Student: The target is UPF0235 protein EYG36_05570, from Archaea. Its site mixes acidic and basic side chains with exposed backbone and nonpolar patches. How can a minibinder cover the greasy parts while giving the polar groups partners to replace water?

The target sequence is: MPPDWLREADGASILDIYVQASANKTEIIGIEPWRERLKISVTARPRGGEANREVLQALAEWTGARASELSIVSGHSSRRKSVRIERIGPSRINALLED

The starting 72-residue binder is: SRAAEEERAKVRRLLALIIRFKRRVERRGDDPDLVRIFRAYVYEEMRFVRNSRVLDDAFKREILREARALLQ

The predicted pose of the binder on its target:
Amino acid sequence: MPPDWLREADGASILDIYVQASANKTEIIGIEPWRERLKISVTARPRGGEANREVLQALAEWTGARASELSIVSGHSSRRKSVRIERIGPSRINALLED
Amino acid sequence: SRAAEEERAKVRRLLALIIRFKRRVERRGDDPDLVRIFRAYVYEEMRFVRNSRVLDDAFKREILREARALLQ
């Protein structure tokens, strides 16, 4: 019943994402049905901290969270990452996707 | 079969996502950078449909035709 890509932990949400680097624009694209991950494009190159910072900034802007409330909890060097966002529940994340 | 039914369900979810993304592109005035991202997204996702081992050819042709129309 809960989607595989979105989990709740201690009042935070953990999002499984797929990062497409070297894109023309930073964008929260949407869920990919085959990967069951939230696809996010970023303009930074695939490797290095710039892609990670850009991902966190995009998610902060999208959710309204403060930058200090987001962290990459796995996949720091991978296109497949998990991000923890403090003080936001999965229902709020789902609402943002359903606009 | 059960596998084909599950794959068709994924394809229908994919089409809904593509339509929603197209509407977002339109709301942002067909920003050329966003159009490029949208087209790349559609192309990449249709590769999964083309390469499916469980979908029948008629279904694939219909879906690819619909996706091509959305790229116009």

Tutor: It begins by laying two helices across target Ile29, Pro33 and Trp34, with charged target residues such as Lys25, Glu27 and Glu32 around them. All the structures and outcomes we discuss are computed, and none is measured. Each mutant is compared with the template, meaning the best design so far.

Student: What happens with Leu14Thr in the binder's first helix, together with Glu44Arg in its second?

Tutor: Predicted affinity is higher, and this mutant becomes the template. Binder Leu14 touches target Pro33 and Trp34, whereas threonine keeps only Trp34. Binder Glu44 pairs with target Arg35 and Lys39 but sits near the like-charged Glu32; arginine instead rests against Trp34. The binder also shifts, bringing its Leu17, Ile18 and Phe21 against target Glu36, Pro33 and Gly30, respectively, while its Lys10, Val11 and Arg20 give up contacts. Neither substitution can be credited alone.

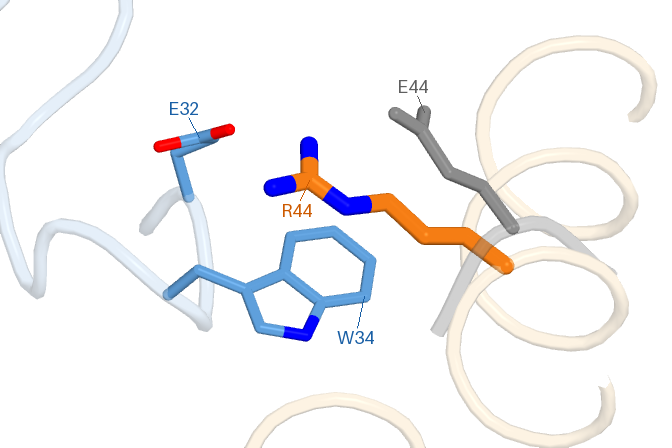
Glu44Arg near target Glu32 and Trp34, with the old binder laid onto the new pose, the old side chain gray, the new one orange and target residues blue. The close-ups each come from a single predicted structure, whose polar contacts are dashed; only those that persist from model to model count as bonds in the text.

Student: And Asp33Pro, early in the second helix?

Tutor: Predicted binding is greatly reduced. Binder Asp33 only grazes target Lys25, yet with proline the binder cannot be placed reliably. Proline removes a charge and restricts the backbone, either of which might matter, but that faint contact does not explain the loss.

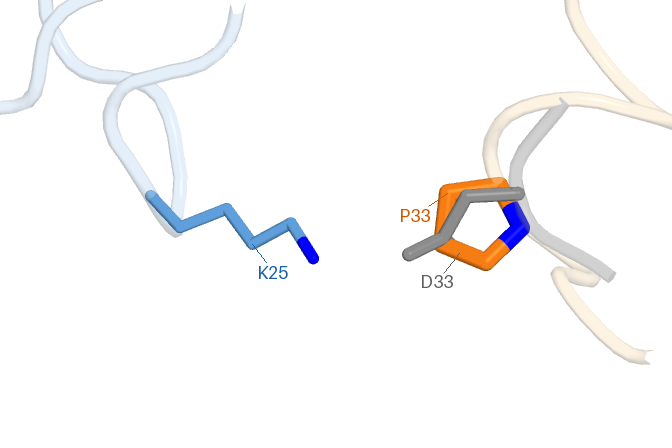
Asp33Pro beside target Lys25.

Student: What does Arg13Val do in the first helix?

Tutor: The modelled interaction gets much weaker. Binder Arg13 lies against target Glu36 and forms a salt bridge with it, a pairing of opposite charges. Valine is short and neutral, so it cannot supply that bridge, which may be why no dependable binding arrangement emerges.

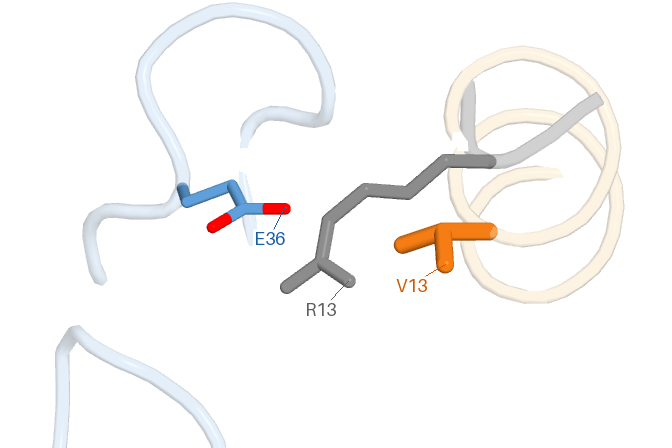
Arg13Val beside target Glu36.

Student: How about a larger residue there, with Arg13Trp?

Tutor: Predicted affinity is again far lower, and the binder's placement is uncertain. Tryptophan offers plenty of surface but no positive charge for target Glu36. Bulk alone appears to be a poor replacement for the salt bridge.

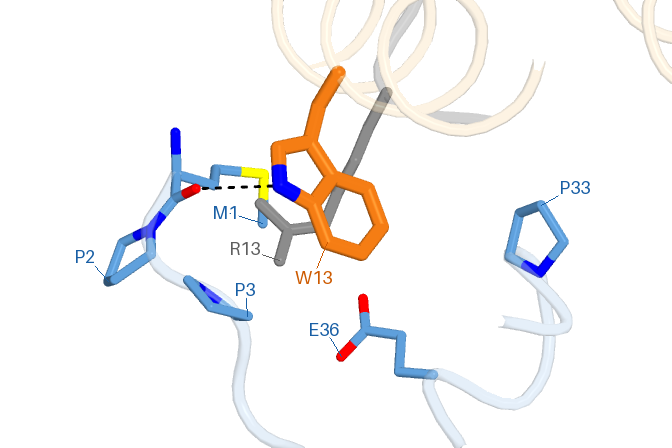
Arg13Trp with target Met1, Pro2, Pro3, Pro33 and Glu36.

Student: What about Ile37Ser in the second helix?

Tutor: It sharply reduces predicted binding. Binder Ile37 makes only light contact with target Ile29, but the serine mutant has no well-defined position on the target. A small polar group may cover this nonpolar spot poorly, or support the binder's helix less well; the contact alone cannot settle it.

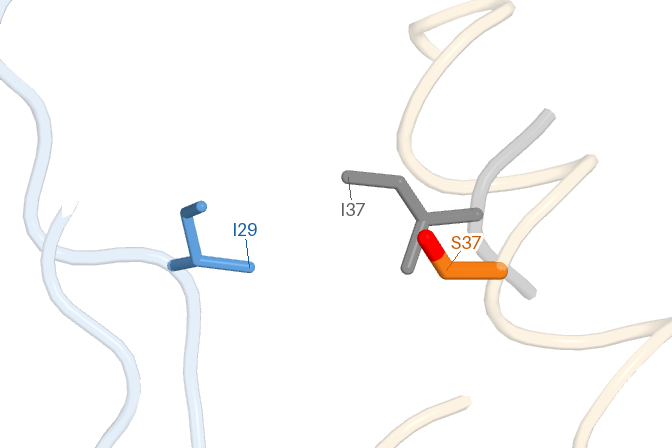
Ile37Ser next to target Ile29.

Student: How does Arg27Val fare, late in the first helix?

Tutor: Much lower affinity is predicted. Binder Arg27 hydrogen-bonds to the backbone of target Leu97 and Glu98, and also lies against Glu98 and pairs with its charge. Valine's side chain can provide neither the hydrogen bonds nor the charge, a plausible reason why the complex becomes uncertain.

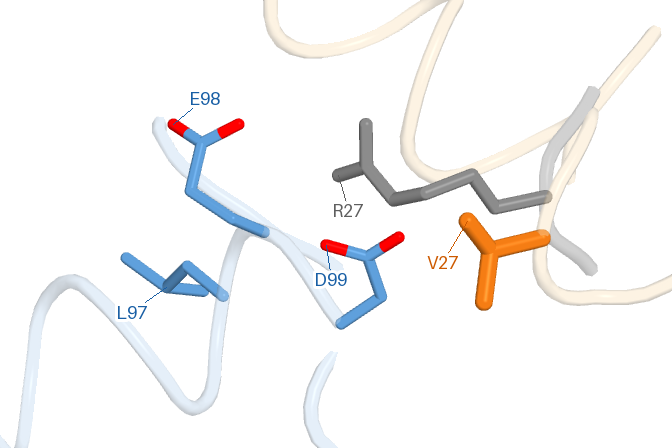
Arg27Val with target Leu97, Glu98 and Asp99.

Student: And Phe48Arg in the second helix?

Tutor: Predicted binding is greatly improved, and the substitution joins the template. Binder Phe48 has no consistent target contact in the preceding template, and arginine merely brushes target Trp34. Meanwhile, binder Arg28 loses its salt bridge to target Glu27. These contacts do not account for the gain, though a charged side chain might suit a largely exposed position better than a greasy ring.

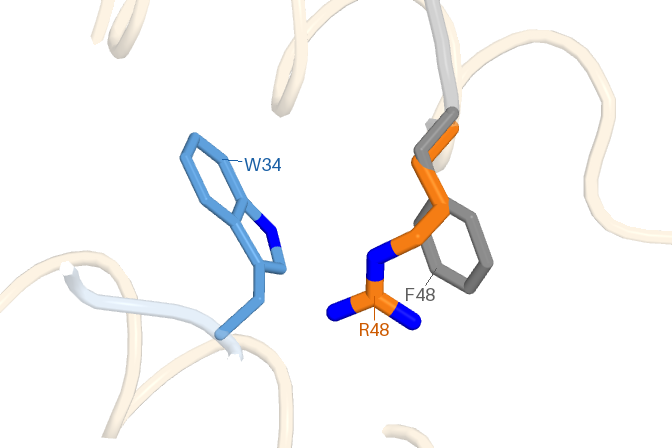
Phe48Arg near target Trp34.

Student: What follows from Phe21Ala in the first helix?

Tutor: The modelled interaction becomes far weaker. Binder Phe21 covers target Ile29 and Gly30, and with alanine there is no trustworthy docking arrangement. Glycine has no side chain, so a broad ring can approach the strand closely there. A methyl group probably leaves that surface uncovered.

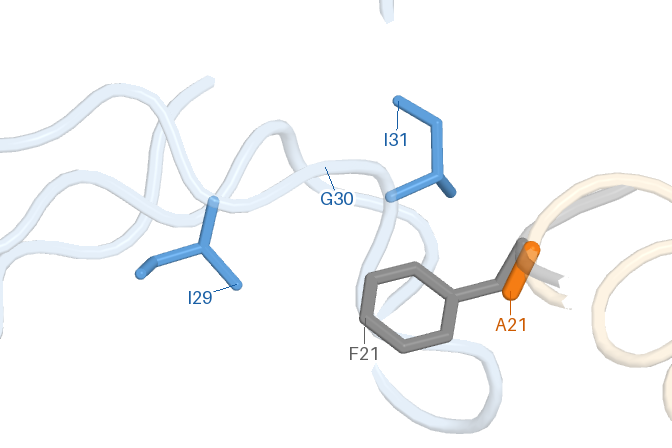
Phe21Ala, laid onto the earlier design's pose, with target Ile29, Gly30 and Ile31.

Student: Returning to binder position 27, what about Arg27His?

Tutor: Predicted affinity is much lower. Histidine only skims target Glu98 and Asp99, without arginine's backbone hydrogen bonds or salt bridge. It is shorter and usually neutral, so this result and the valine one suggest that the position needs both reach and positive charge.

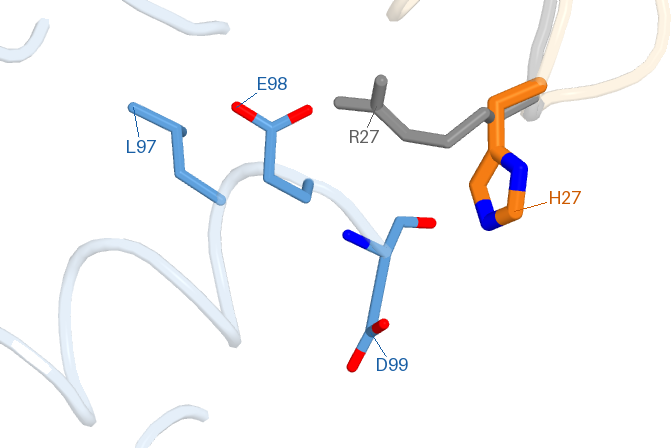
Arg27His alongside target Leu97, Glu98 and Asp99.

Student: What is the effect of Arg44Gln?

Tutor: Binding is predicted to be greatly reduced. Both side chains lie against target Trp34, and glutamine even removes a like-charge approach to target Arg35, so the contacts offer no clear explanation. One possibility is that arginine's positive charge is attracted to the tryptophan ring or to nearby target Glu32.

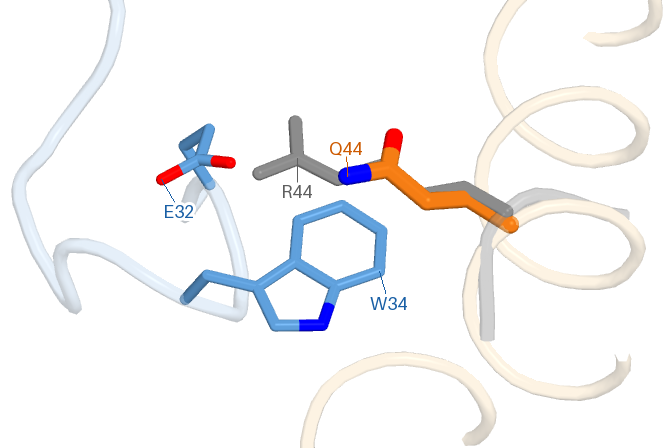
Arg44Gln with target Glu32 and Trp34.

Student: And Arg48Lys, which keeps the charge?

Tutor: That makes the modelled interaction much weaker. Lysine, like arginine, has only glancing contact with target Trp34. Binder Arg44 also ceases to sit close to target Arg35, which hardly explains a loss. Positive charge alone seems insufficient at position 48; arginine's flat guanidinium group may matter, although the contacts do not show how.

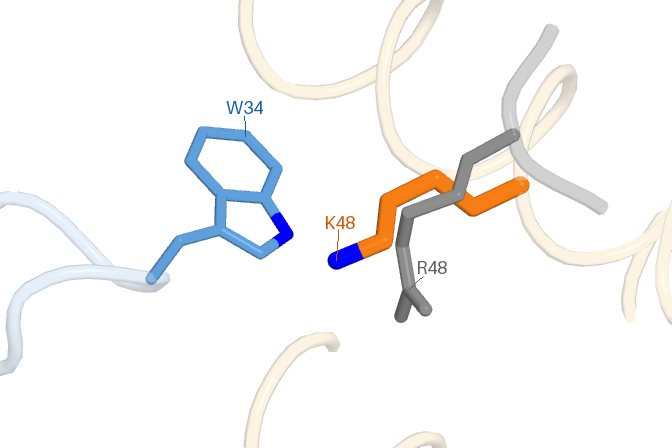
Arg48Lys near target Trp34.

Student: How does Arg20Met in the first helix compare?

Tutor: Its predicted affinity is far lower. Binder Arg20 hydrogen-bonds to target Asn94 and forms a salt bridge with Glu98, while methionine finds no lasting partner. Binder Arg27 loses its own bridge to Glu98 too, suggesting that the two arginines work together to hold this end of the target.

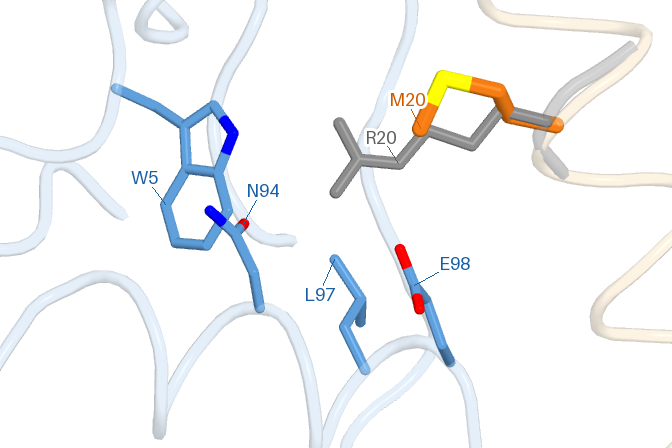
Arg20Met with target Trp5, Asn94, Leu97 and Glu98.

Student: Suppose Thr14Phe and Arg20Val come together?

Tutor: Predicted binding is strongly reduced, with no reliable placement of the binder. Valine cannot reproduce binder Arg20's polar links to target Asn94 and Glu98, and phenylalanine puts a large ring where threonine meets target Trp34. The methionine mutant makes position 20 a reasonable suspect, but this pair does not separate the two effects.

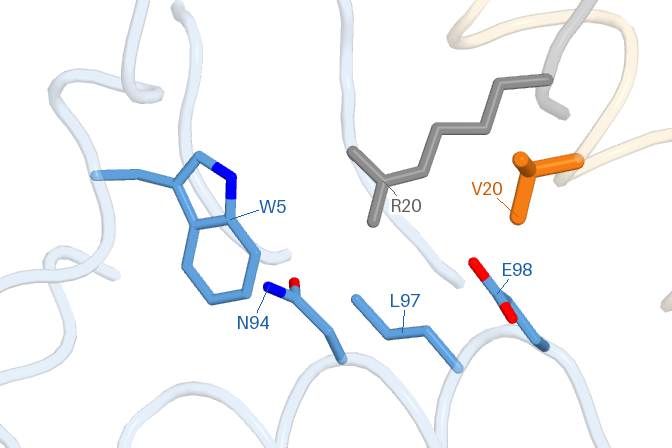
Arg20Val with target Trp5, Asn94, Leu97 and Glu98.

Student: What about Arg24Leu, also in the first helix?

Tutor: A much weaker interaction is modelled. Binder Arg24 hydrogen-bonds to the backbone of target Ile28, Ile29 and Leu97 while nestling against the latter two, so it links a target strand and helix. Leucine's side chain cannot donate hydrogen bonds, which probably explains why the binder has no settled position.

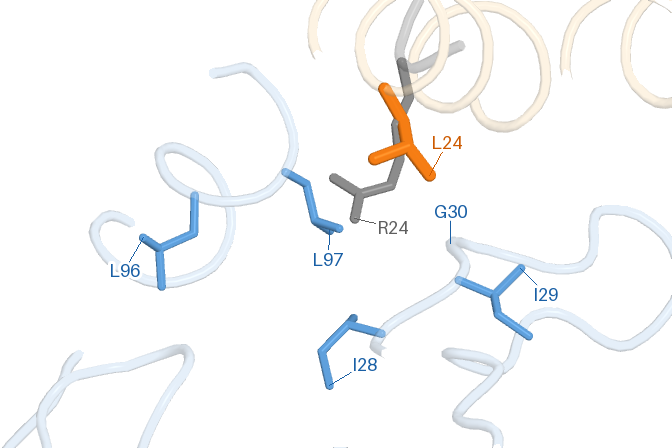
Arg24Leu among target Ile28, Ile29, Gly30, Leu96 and Leu97.

Student: And with different branching, as in Arg24Ile?

Tutor: Affinity is predicted to be far lower here too, and the arrangement is again uncertain. Neither hydrocarbon shape replaces arginine. Although the neighbouring target side chains are nonpolar, their backbone oxygens appear to be the partners that matter.

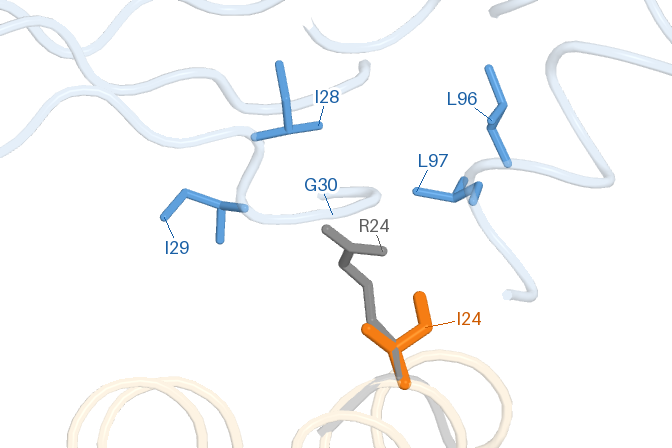
Arg24Ile, laid onto the earlier design's pose, among target Ile28, Ile29, Gly30, Leu96 and Leu97.

Student: What does Glu45Leu do in the second helix?

Tutor: Predicted binding is improved, so leucine is carried into the template. Binder Glu45 hydrogen-bonds to target Trp34, whereas leucine makes only slight contact with it. That exchange does not itself explain the gain. Removing a negative charge near an acidic part of the target may help, as may leucine's preference for helices.

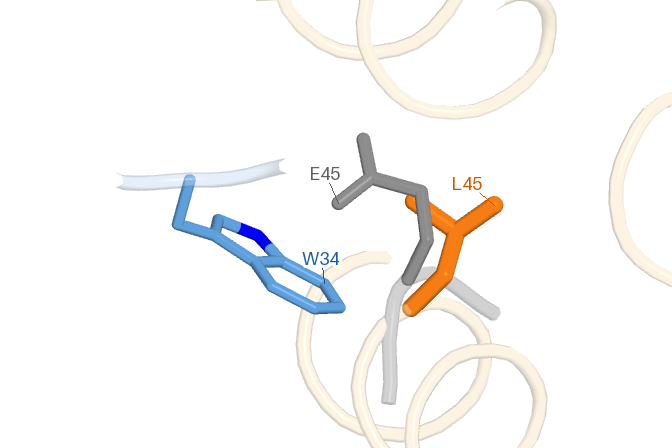
Glu45Leu beside target Trp34.

Student: How about Leu17Lys with Ile18Val in the first helix?

Tutor: Together they give much lower predicted affinity, and no convincing complex. Binder Leu17 and Ile18 both touch target Pro33, with Leu17 also meeting Glu36. Lysine could in principle pair with that glutamate, but it brings charge to a nonpolar contact, while valine shortens its neighbour. Either substitution, or both, could spoil the fit around the proline.

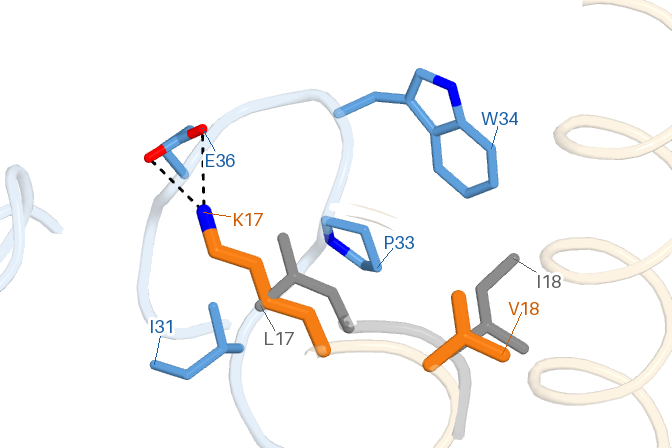
Leu17Lys and Ile18Val with target Ile31, Pro33, Trp34 and Glu36.

Student: What happens with Arg13Glu?

Tutor: The modelled interaction gets far weaker. The salt bridge to target Glu36 gives way to two negative charges close together, and binder Arg44 loses a bridge that it makes to target Glu32 in this template. As with valine and tryptophan, the result points to a need for positive charge at binder position 13.

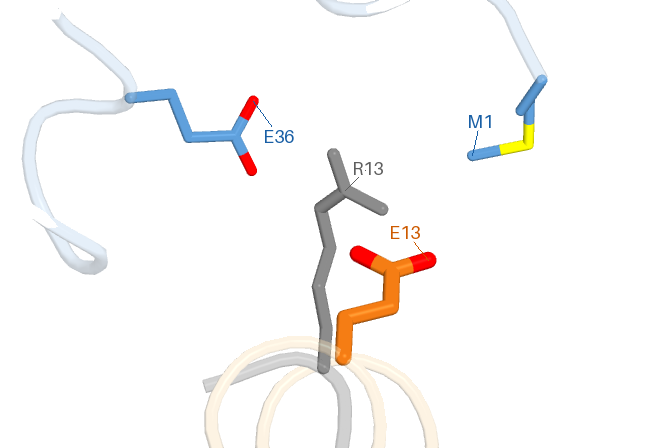
Arg13Glu with target Met1 and Glu36.

Student: Which design ranks best overall?

Tutor: The template carrying Leu14Thr, Glu44Arg, Glu45Leu and Phe48Arg. Its predicted affinity is far higher than that of the starting design, and its interface is modelled with confidence.

Its sequence is: SRAAEEERAKVRRTLALIIRFKRRVERRGDDPDLVRIFRAYVYRLMRRVRNSRVLDDAFKREILREARALLQ

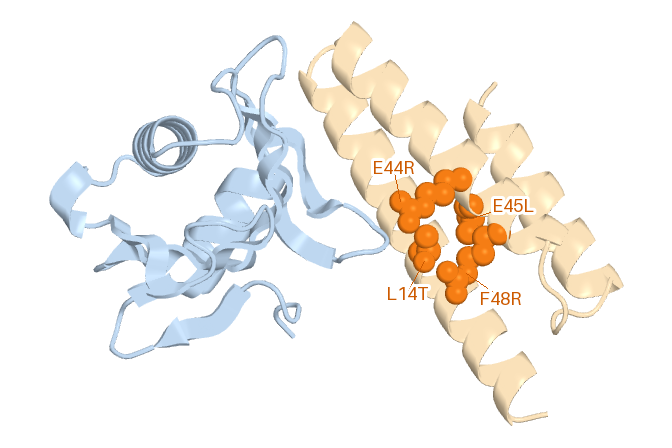
The whole final complex, with the target pale blue, the binder pale orange and the side chains that differ from the start as orange spheres.

Student: So what does this target want from a binder?

Tutor: The predictions favor a nonpolar centre flanked by arginines. On the binder's first helix, Arg13 pairs with target Glu36, Arg20 and Arg27 engage target Glu98, and Arg24 hydrogen-bonds to the backbone of target Ile28, Ile29 and Leu97. Binder Phe21 supplies a broad ring over target Ile29 and Gly30, with nonpolar Ile37 joining from the second helix. Binder Leu17 and Ile18 cover target Pro33, though their importance is assessed only as a pair.

Around target Trp34, the predictions favor arginine at binder positions 44 and 48 and leucine over glutamate at 45, for less certain reasons. Binder Thr14 also touches that ring, but its separate value is unknown. Near target Lys25, aspartate is preferred to proline at binder position 33. The predictions argue against shrinking the central nonpolar side chains, placing an acid opposite target Glu36, or exchanging the interface arginines for neutral residues, and at position 48 even lysine falls well short.